Scientist: The target is a bacterial HMA domain-containing protein: MKTNDKTLKFKTNINCSGCVEKVTPFLNDANGICHWDVDTANKDKILSVHSEGITEEEVIQKVQDAGFKIELLTQ

The starting design is a 70-residue minibinder: SEEEEDEIIERIVEEAVKEVDDFETLLKLARRRVKERINNGKELPEELKLKVIKASQRIYKKYKRAKAQS

In silico complex, binder last:
Amino acid sequence: MKTNDKTLKFKTNINCSGCVEKVTPFLNDANGICHWDVDTANKDKILSVHSEGITEEEVIQKVQDAGFKIELLTQ
Amino acid sequence: SEEEEDEIIERIVEEAVKEVDDFETLLKLARRRVKERINNGKELPEELKLKVIKASQRIYKKYKRAKAQS
Repeated sequence: MKTNDKTLKFKTNINCSGCVEKVTPFLNDANGICHWDVDTANKDKILSVHSEGITEEEVIQKVQDAGFKIELLTQ
Repeated sequence: SEEEEDEIIERIVEEAVKEVDDFETLLKLARRRVKERINNGKELPEELKLKVIKASQRIYKKYKRAKAQS
């Protein structure tokens, strides 16, 4: 499946396996995500979301609902 | 090696996803099996915990998509 979707990138404070586990059900319940990943090795804990319809604001809301900080990473 | 660990984890998760009905159950099963296969039954270090969670999420979504297409 090639992407005509956008890759959305965010700076977060999701920094450990327990944090990733906590946020997973919130992102799993979201519509419009092809896949996602958190680079906890990165200093900024970059969340990458391959969107098939979810907006930046929706991703932000889902991560905040899980109890984590997040901001859109602009290029 | 770490590449071999990644392949073992993916295989474990791919088998487990067929045995369960939801993500939480998948994650519990996958963590138990990885702990037994790779870490001699000992609690997984943080890096392996992350690998299991990430593989479980990726494979769960792939499996659900494939199931919807068949």

Where do they meet?

Colleague: The binder's second and third helices lie against a helical stretch of the target carrying Ser17, Val20, Glu21, Thr24 and Asn28. The third helix also reaches the target's loop residue Ile33 and strand residues Trp36, Asp37 and Val38. Every structure and effect on binding here is computed, not measured.

Scientist: Call the best design so far the template. What about glycine in place of Leu50, valine in place of Ile53 and arginine in place of Lys54, all in its third helix?

Colleague: Leu50 and Ile53 rest on target Ser17 and Val20, with Ile53 also meeting Glu21. Lys54 forms a salt bridge with target Asp37 and a hydrogen bond to the Val38 backbone. Predicted binding is weaker, and the mutant has no reliable placement. Glycine may cost both packing and helix stability, but its effect isn't isolated.

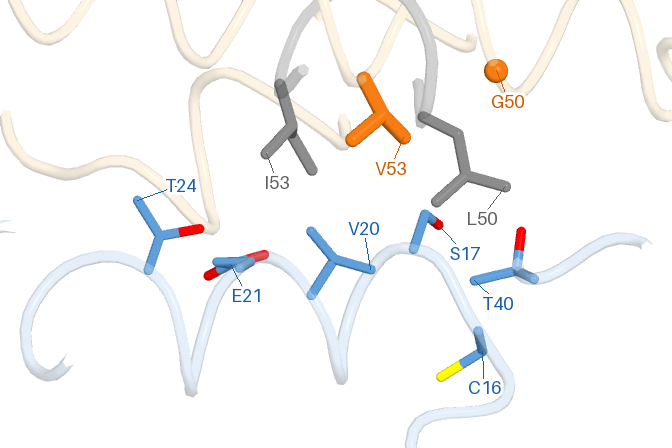
Valine in place of Ile53 and glycine in place of Leu50 near target Ser17, Val20 and Glu21, with old side chains gray, new ones orange and target residues blue. Here and below, any dashes link polar atoms that lie close in one sampled model; the text goes by what most predictions agree on, which may be fewer bonds.

Scientist: And threonine in place of Glu46, glutamine in place of Lys54 and valine in place of Lys61?

Colleague: Along the third helix, Glu46 hydrogen-bonds to target Ser17, Lys54 pairs with Asp37, and Lys61 bonds to the Ile33 backbone. The mutant is predicted to bind more weakly. Its position is uncertain, though losing the charge opposite Asp37 could contribute.

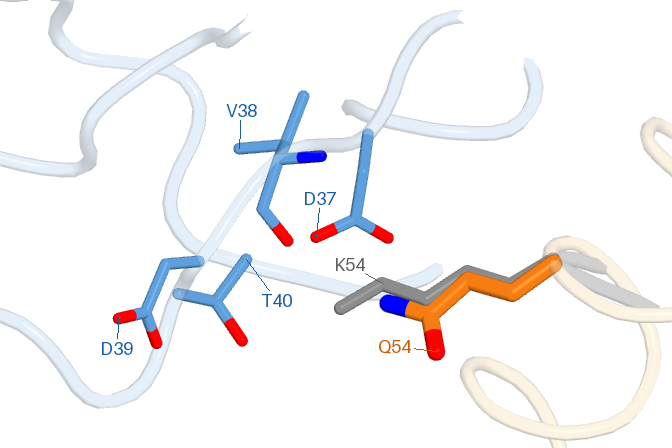
Glutamine in place of Lys54, overlaid on the template's pose near target Asp37 and Val38.

Scientist: What about glutamine in place of both Glu46 and Lys49?

Colleague: Both touch target Ser17, and Glu46 bonds to its side chain and backbone. Modelled binding weakens, with no clear docking arrangement. Neutral glutamine may accept those hydrogen bonds less well than glutamate.

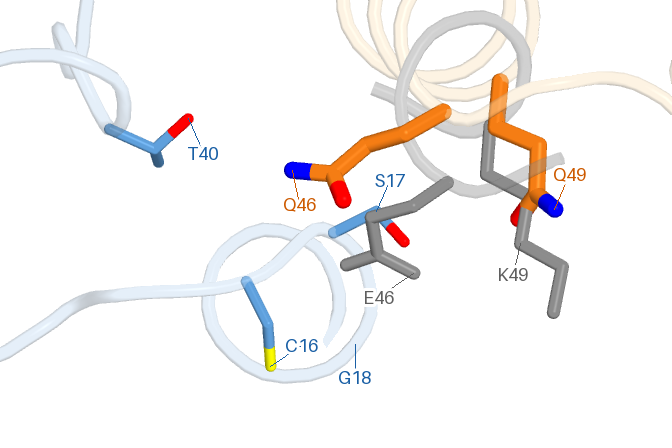
Glutamine in place of Glu46 and Lys49, near target Ser17.

Scientist: Lysine in place of Phe23, with isoleucine in place of Arg65?

Colleague: Phe23, in the second helix, leans on target Thr24, while Arg65, in the third, has no lasting contact. The prediction is weaker binding. New contacts can't be trusted, but a flexible, charged chain may substitute poorly for the ring.

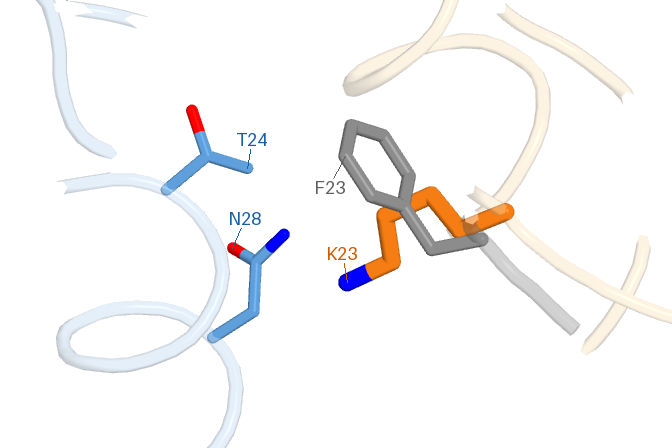
Lysine in place of Phe23, near target Thr24 and Asn28.

Scientist: How about threonine in place of Lys54 and serine in place of Gln57?

Colleague: Lys54 holds target Asp37 and Val38. A helical turn along, Gln57 lies against target Thr24 and Trp36 and bonds to Asn28. Computed binding is weaker, and the pose is unresolved. Short, neutral threonine cannot keep the salt bridge, which may matter.

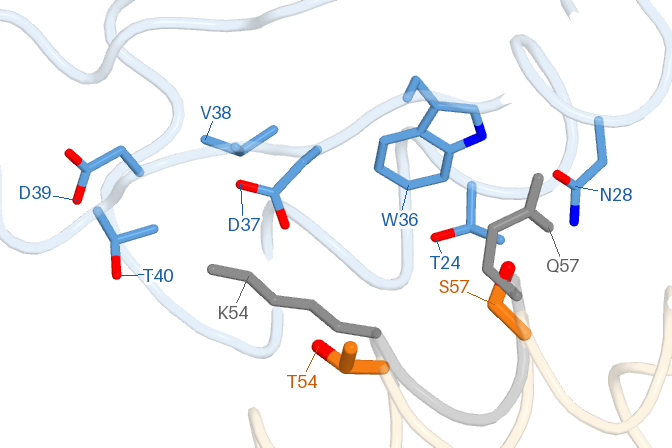
Serine in place of Gln57 and threonine in place of Lys54, near target Thr24, Trp36 and Asp37.

Scientist: Isoleucine in place of Glu46 and leucine in place of Gln57?

Colleague: The originals hydrogen-bond to target Ser17 and Asn28, respectively. Binding is expected to be weaker, and no dependable pose emerges. Neither hydrocarbon side chain can form such bonds, a plausible cause.

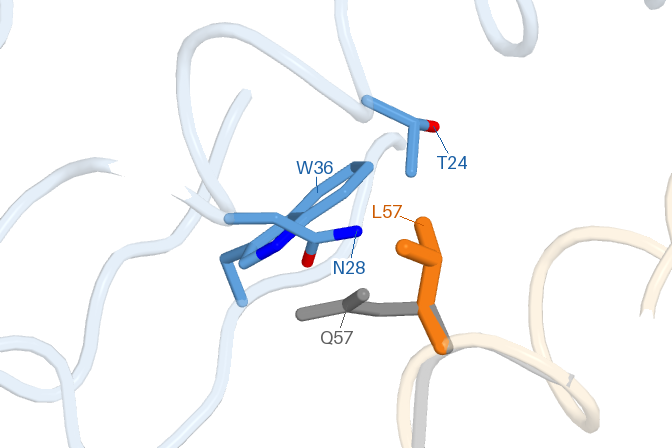
Leucine in place of Gln57, overlaid on the template's pose near target Thr24, Asn28 and Trp36.

Scientist: Take glutamine in place of Arg31, alanine in place of Lys49 and glutamate in place of Lys54.

Colleague: Arg31, in the second helix, makes a salt bridge with target Glu21, as Lys54 does with Asp37. Lys49 touches target Ser17. Predicted binding is weaker, with the placement in doubt. Removing positive charge opposite one acid and reversing it opposite another probably spoils the electrostatic match.

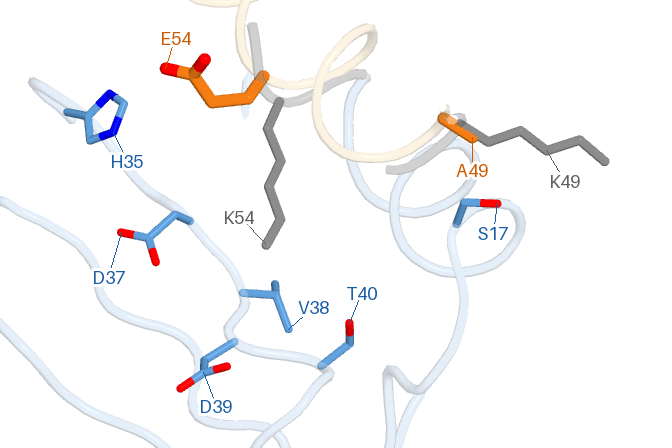
Glutamate in place of Lys54 and alanine in place of Lys49, near target Asp37 and Ser17.

Scientist: What of tyrosine in place of Phe23, glutamine in place of Glu46 and leucine in place of Gln57?

Colleague: Phe23 and Gln57 share target Thr24, and Glu46 holds Ser17. This combination gives weaker modelled binding. Without a trustworthy pose, lost hydrogen bonding is only a guess.

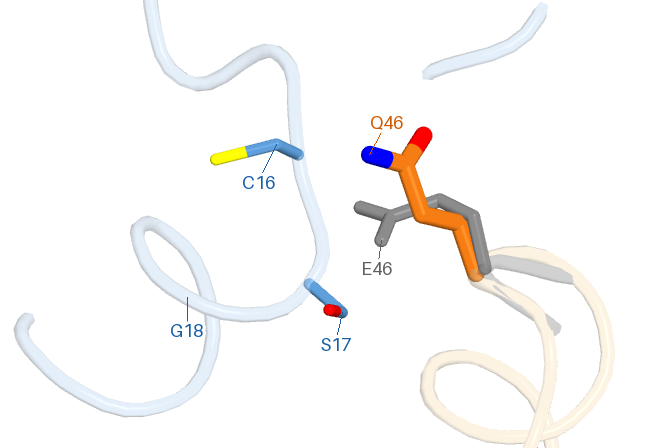
Glutamine in place of Glu46, overlaid on the template's pose near target Ser17.

Scientist: And tyrosine in place of Phe23 with phenylalanine in place of Glu46?

Colleague: The old residues meet target Thr24 and Ser17, respectively. Computed binding comes out weaker, and the docking is uncertain. Phenylalanine cannot reproduce glutamate's hydrogen bonds, though tyrosine may contribute too.

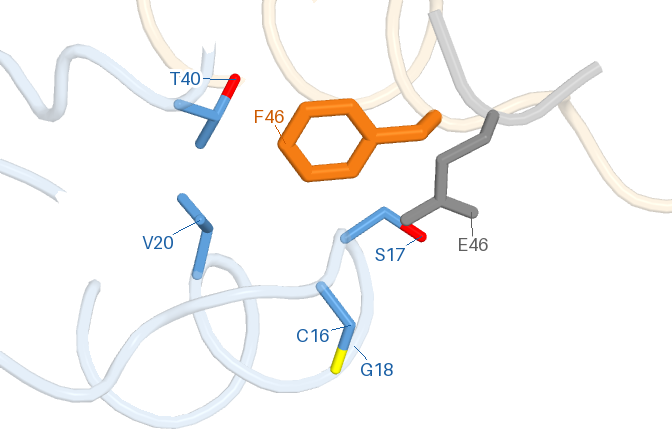
Phenylalanine in place of Glu46, near target Cys16 and Ser17.

Scientist: Histidine in place of Phe23 and arginine in place of Leu50?

Colleague: Phe23 covers target Thr24, and Leu50 covers Ser17 and Val20. Weaker binding is predicted, without a settled arrangement. Both replacements are more polar, which may suit these packing positions poorly.

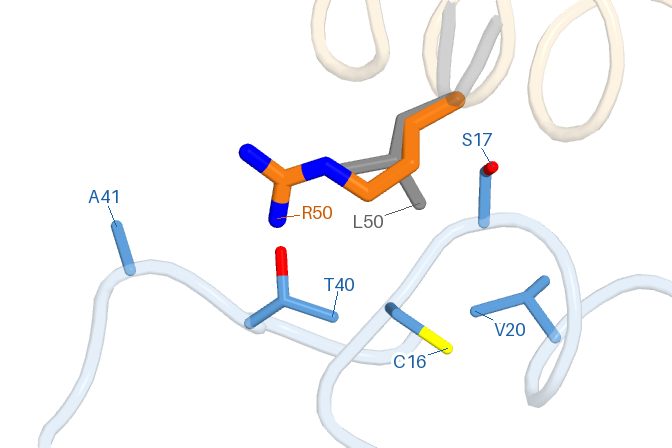
Arginine in place of Leu50, overlaid on the template's pose near target Ser17 and Val20.

Scientist: What about glycine in place of Asn40 and valine in place of Ile53?

Colleague: Asn40 sits in a binder loop with no regular target partner, while Ile53 meets target Ser17, Val20 and Glu21. Predicted binding is far stronger, and this mutant becomes the template. Val53 keeps the same partners, Gln57 now hydrogen-bonds to target Trp36 through both its backbone and side chain, and Lys61 settles against target Ile33. Smaller valine may allow closer seating, or glycine may ease the loop's turn. Neither is isolated, and valine also appears in the mutant with glycine at 50, so it guarantees nothing.

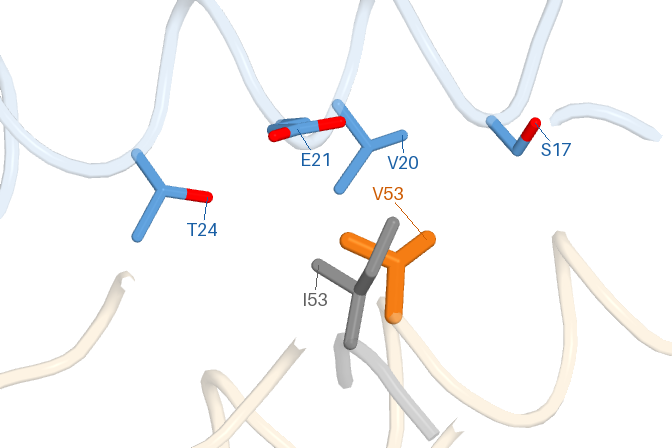
Valine in place of Ile53, near target Ser17, Val20 and Glu21.

Scientist: On that template, lysine in place of Leu27, tyrosine in place of Val53 and arginine in place of Gln57?

Colleague: The binder's Leu27, in the second helix, touches target Glu21. Val53 sits over Ser17, Val20 and Glu21, and Gln57 meets Thr24 and Trp36. Modelled binding is far weaker, with no credible placement. The larger residues at 53 and 57 may crowd the middle of the interface.

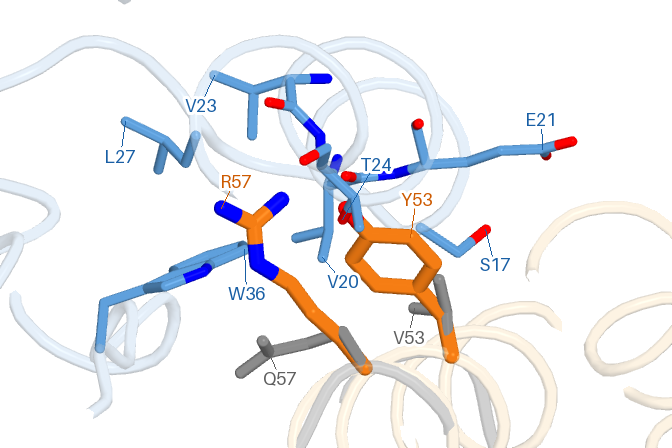
Tyrosine in place of Val53 and arginine in place of Gln57, overlaid on the template's pose near target Val20, Thr24 and Trp36.

Scientist: Aspartate in place of Lys49 and serine in place of Gln57?

Colleague: Lys49 only grazes target Ser17, while Gln57 rests on Thr24 and bonds to Trp36. The prediction is stronger binding, so both mutations join the template. Asp49 hydrogen-bonds to Ser17, which Val53 stops touching. Ser57 bonds to Thr24, still touches Trp36, and uses its backbone to bond to target Asn28. Binder Lys61 and Arg65 gain bonds to the target backbone at Asn28 and Ile33, respectively. Short polar side chains seem to suit the target's hydroxyls, although serine at 57 doesn't rescue the earlier mutant lacking Lys54.

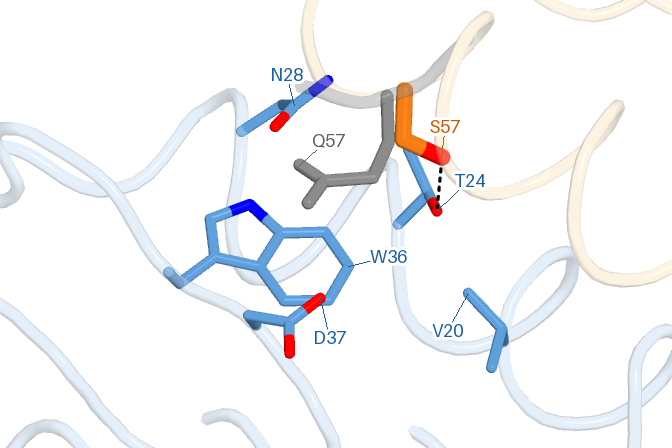
Serine in place of Gln57, near target Thr24, Asn28 and Trp36.

Scientist: How about leucine in place of Glu46 and tyrosine in place of Arg65?

Colleague: Glu46 bonds to target Ser17. Arg65 now bonds to the target backbone at Ile33 and Cys34 and forms a salt bridge with Glu52. Computed binding becomes far weaker, and the pose is unreliable. The third helix probably loses polar anchors at both ends.

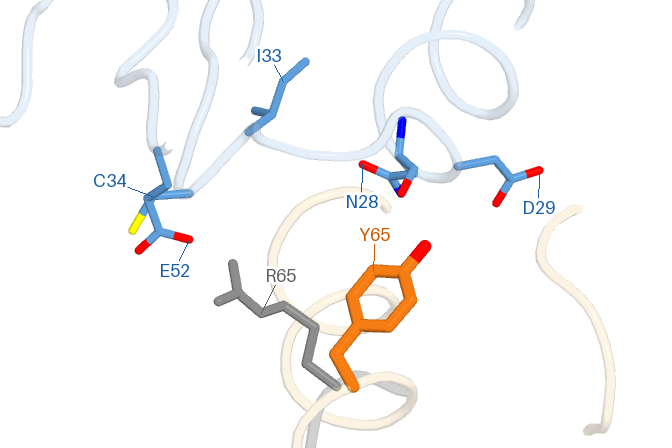
Tyrosine in place of Arg65, overlaid on the template's pose near target Ile33, Cys34 and Glu52.

Scientist: Asparagine in place of Asp22, isoleucine in place of Arg31 and glutamine in place of Ser57?

Colleague: Asp22, in a binder loop, has no consistent contact. Arg31 pairs with target Glu21, and Ser57 bonds to Thr24 and Asn28. The mutant is predicted to bind far more weakly. Gln57 regains its bonds to target Trp36 but lacks serine's, and neither Asn22 nor Ile31 engages the target. The missing salt bridge is a likely contributor.

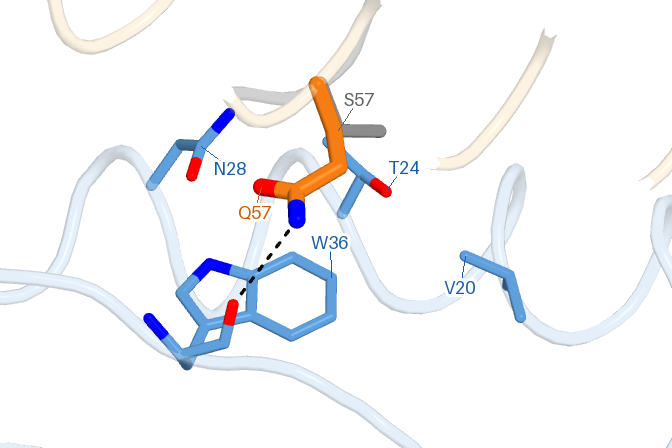
Glutamine in place of Ser57, near target Thr24, Asn28 and Trp36.

Scientist: What of methionine in place of Glu3, tryptophan in place of Phe23 and asparagine in place of Tyr60?

Colleague: Glu3, in the first helix, has no stable contact. Phe23 lies on target Thr24, and Tyr60, in the third helix, just brushes Asn28. Predicted binding is stronger, and all three mutations enter the template. Trp23 spreads across target Glu21, Thr24 and Pro25 and hydrogen-bonds to the Glu21 backbone. Met3 and Asn60 make no lasting contact, Ser57 leaves target Trp36, and Lys61 loses its bond to Asn28. Tryptophan's broad ring and NH donor offer a plausible explanation, though it isn't tested alone.

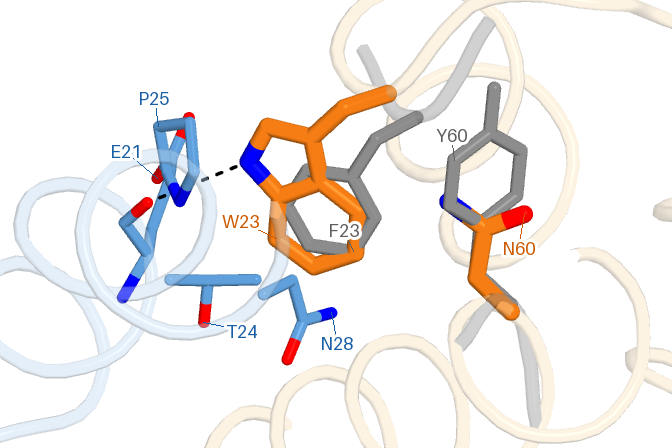
Tryptophan in place of Phe23 and asparagine in place of Tyr60, near target Glu21, Thr24, Pro25 and Asn28.

Scientist: Lysine in place of Arg31 and alanine in place of Leu50?

Colleague: Arg31 pairs with target Glu21, and Leu50 presses on Ser17. Far weaker binding is predicted. Lys31 keeps the salt bridge, but Ala50 hardly reaches Ser17. Binder Trp23 no longer rests on Glu21, and binder Asp49 comes close to that like charge. Lost packing and repulsion could both be responsible.

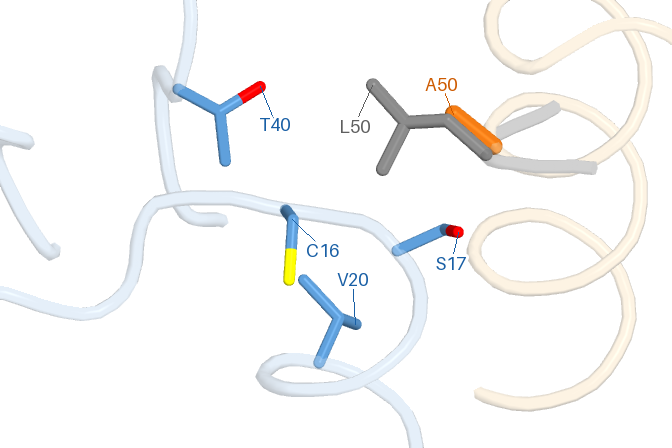
Alanine in place of Leu50, near target Ser17 and Val20.

Scientist: Asparagine in place of Asp6 and alanine in place of Lys28?

Colleague: These sit in the binder's first and second helices, without persistent target contacts. Modelled binding is about the same, so the template stays. The replacements find no partners either, which probably explains it.

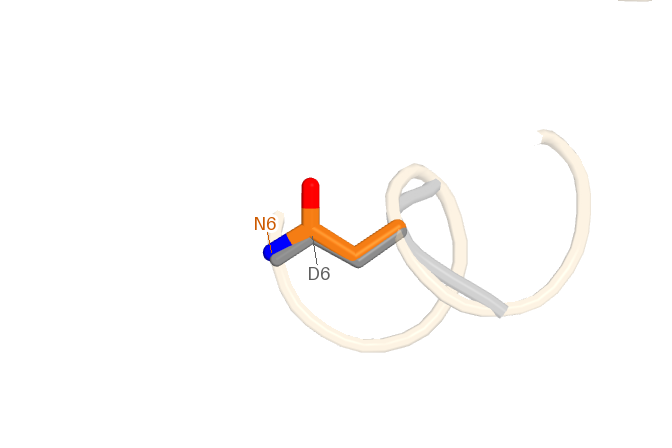
Asparagine in place of Asp6, with no target residue close enough to draw.

Scientist: And arginine in place of Glu4 with alanine in place of Lys35?

Colleague: These also lie in the binder's first and second helices, and neither holds the target. Predicted binding is essentially unchanged, and the template is kept. The new residues don't engage the target either, suggesting these charges matter little.

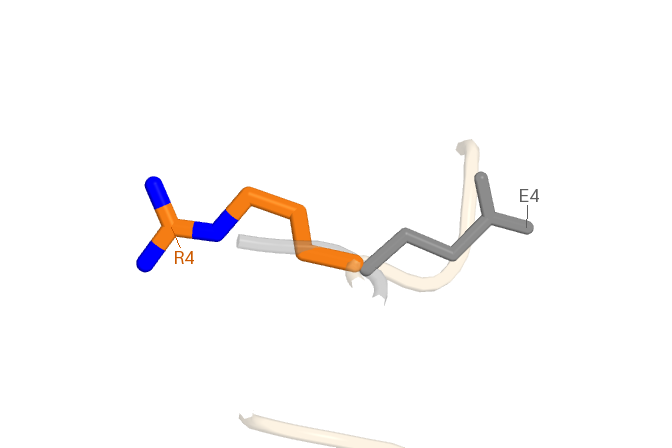
Arginine in place of Glu4, with no target residue near enough to show.

Scientist: Which design is best overall?

Colleague: The current template, with far stronger predicted binding than the start. It carries Met3, Trp23, Gly40, Asp49, Val53, Ser57 and Asn60: SEMEEDEIIERIVEEAVKEVDDWETLLKLARRRVKERINGGKELPEELDLKVVKASSRINKKYKRAKAQS

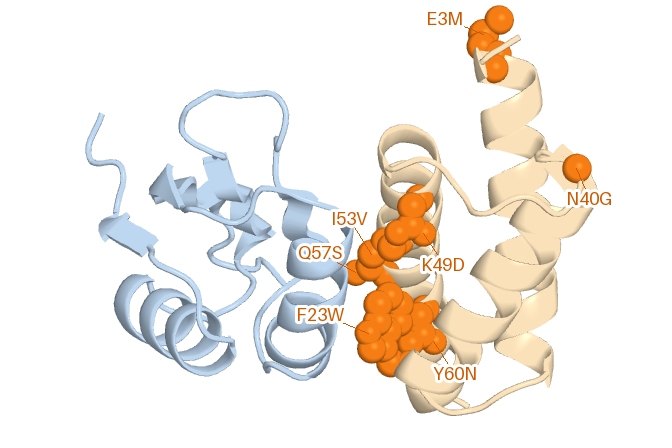
The final complex, with the target pale blue, the binder pale orange and side chains that differ from the start as orange spheres.

Scientist: So what does this target want from a binder?

Colleague: The predictions favor a compact centre surrounded by polar anchors. In the centre, binder Val53 covers target Val20 and Glu21, and Ser57 bonds to target Thr24. Around target Ser17, they favor the carboxylates of Glu46 and Asp49, with Leu50 for packing. From the second helix, they favor a broad aromatic donor, Trp23, over target Glu21, Thr24 and Pro25, with hydrophobic Leu27 alongside. Positive Arg31, Lys54 and Arg65 match target Glu21, Asp37 and Glu52, respectively, while Lys61 holds the target's Ile33 backbone.

They disfavor mutants that remove those charges, put hydrophobic residues at 46, shrink or charge Leu50, or add bulk at 53 and 57. Since the mutations always come in groups, each single-position preference remains an inference.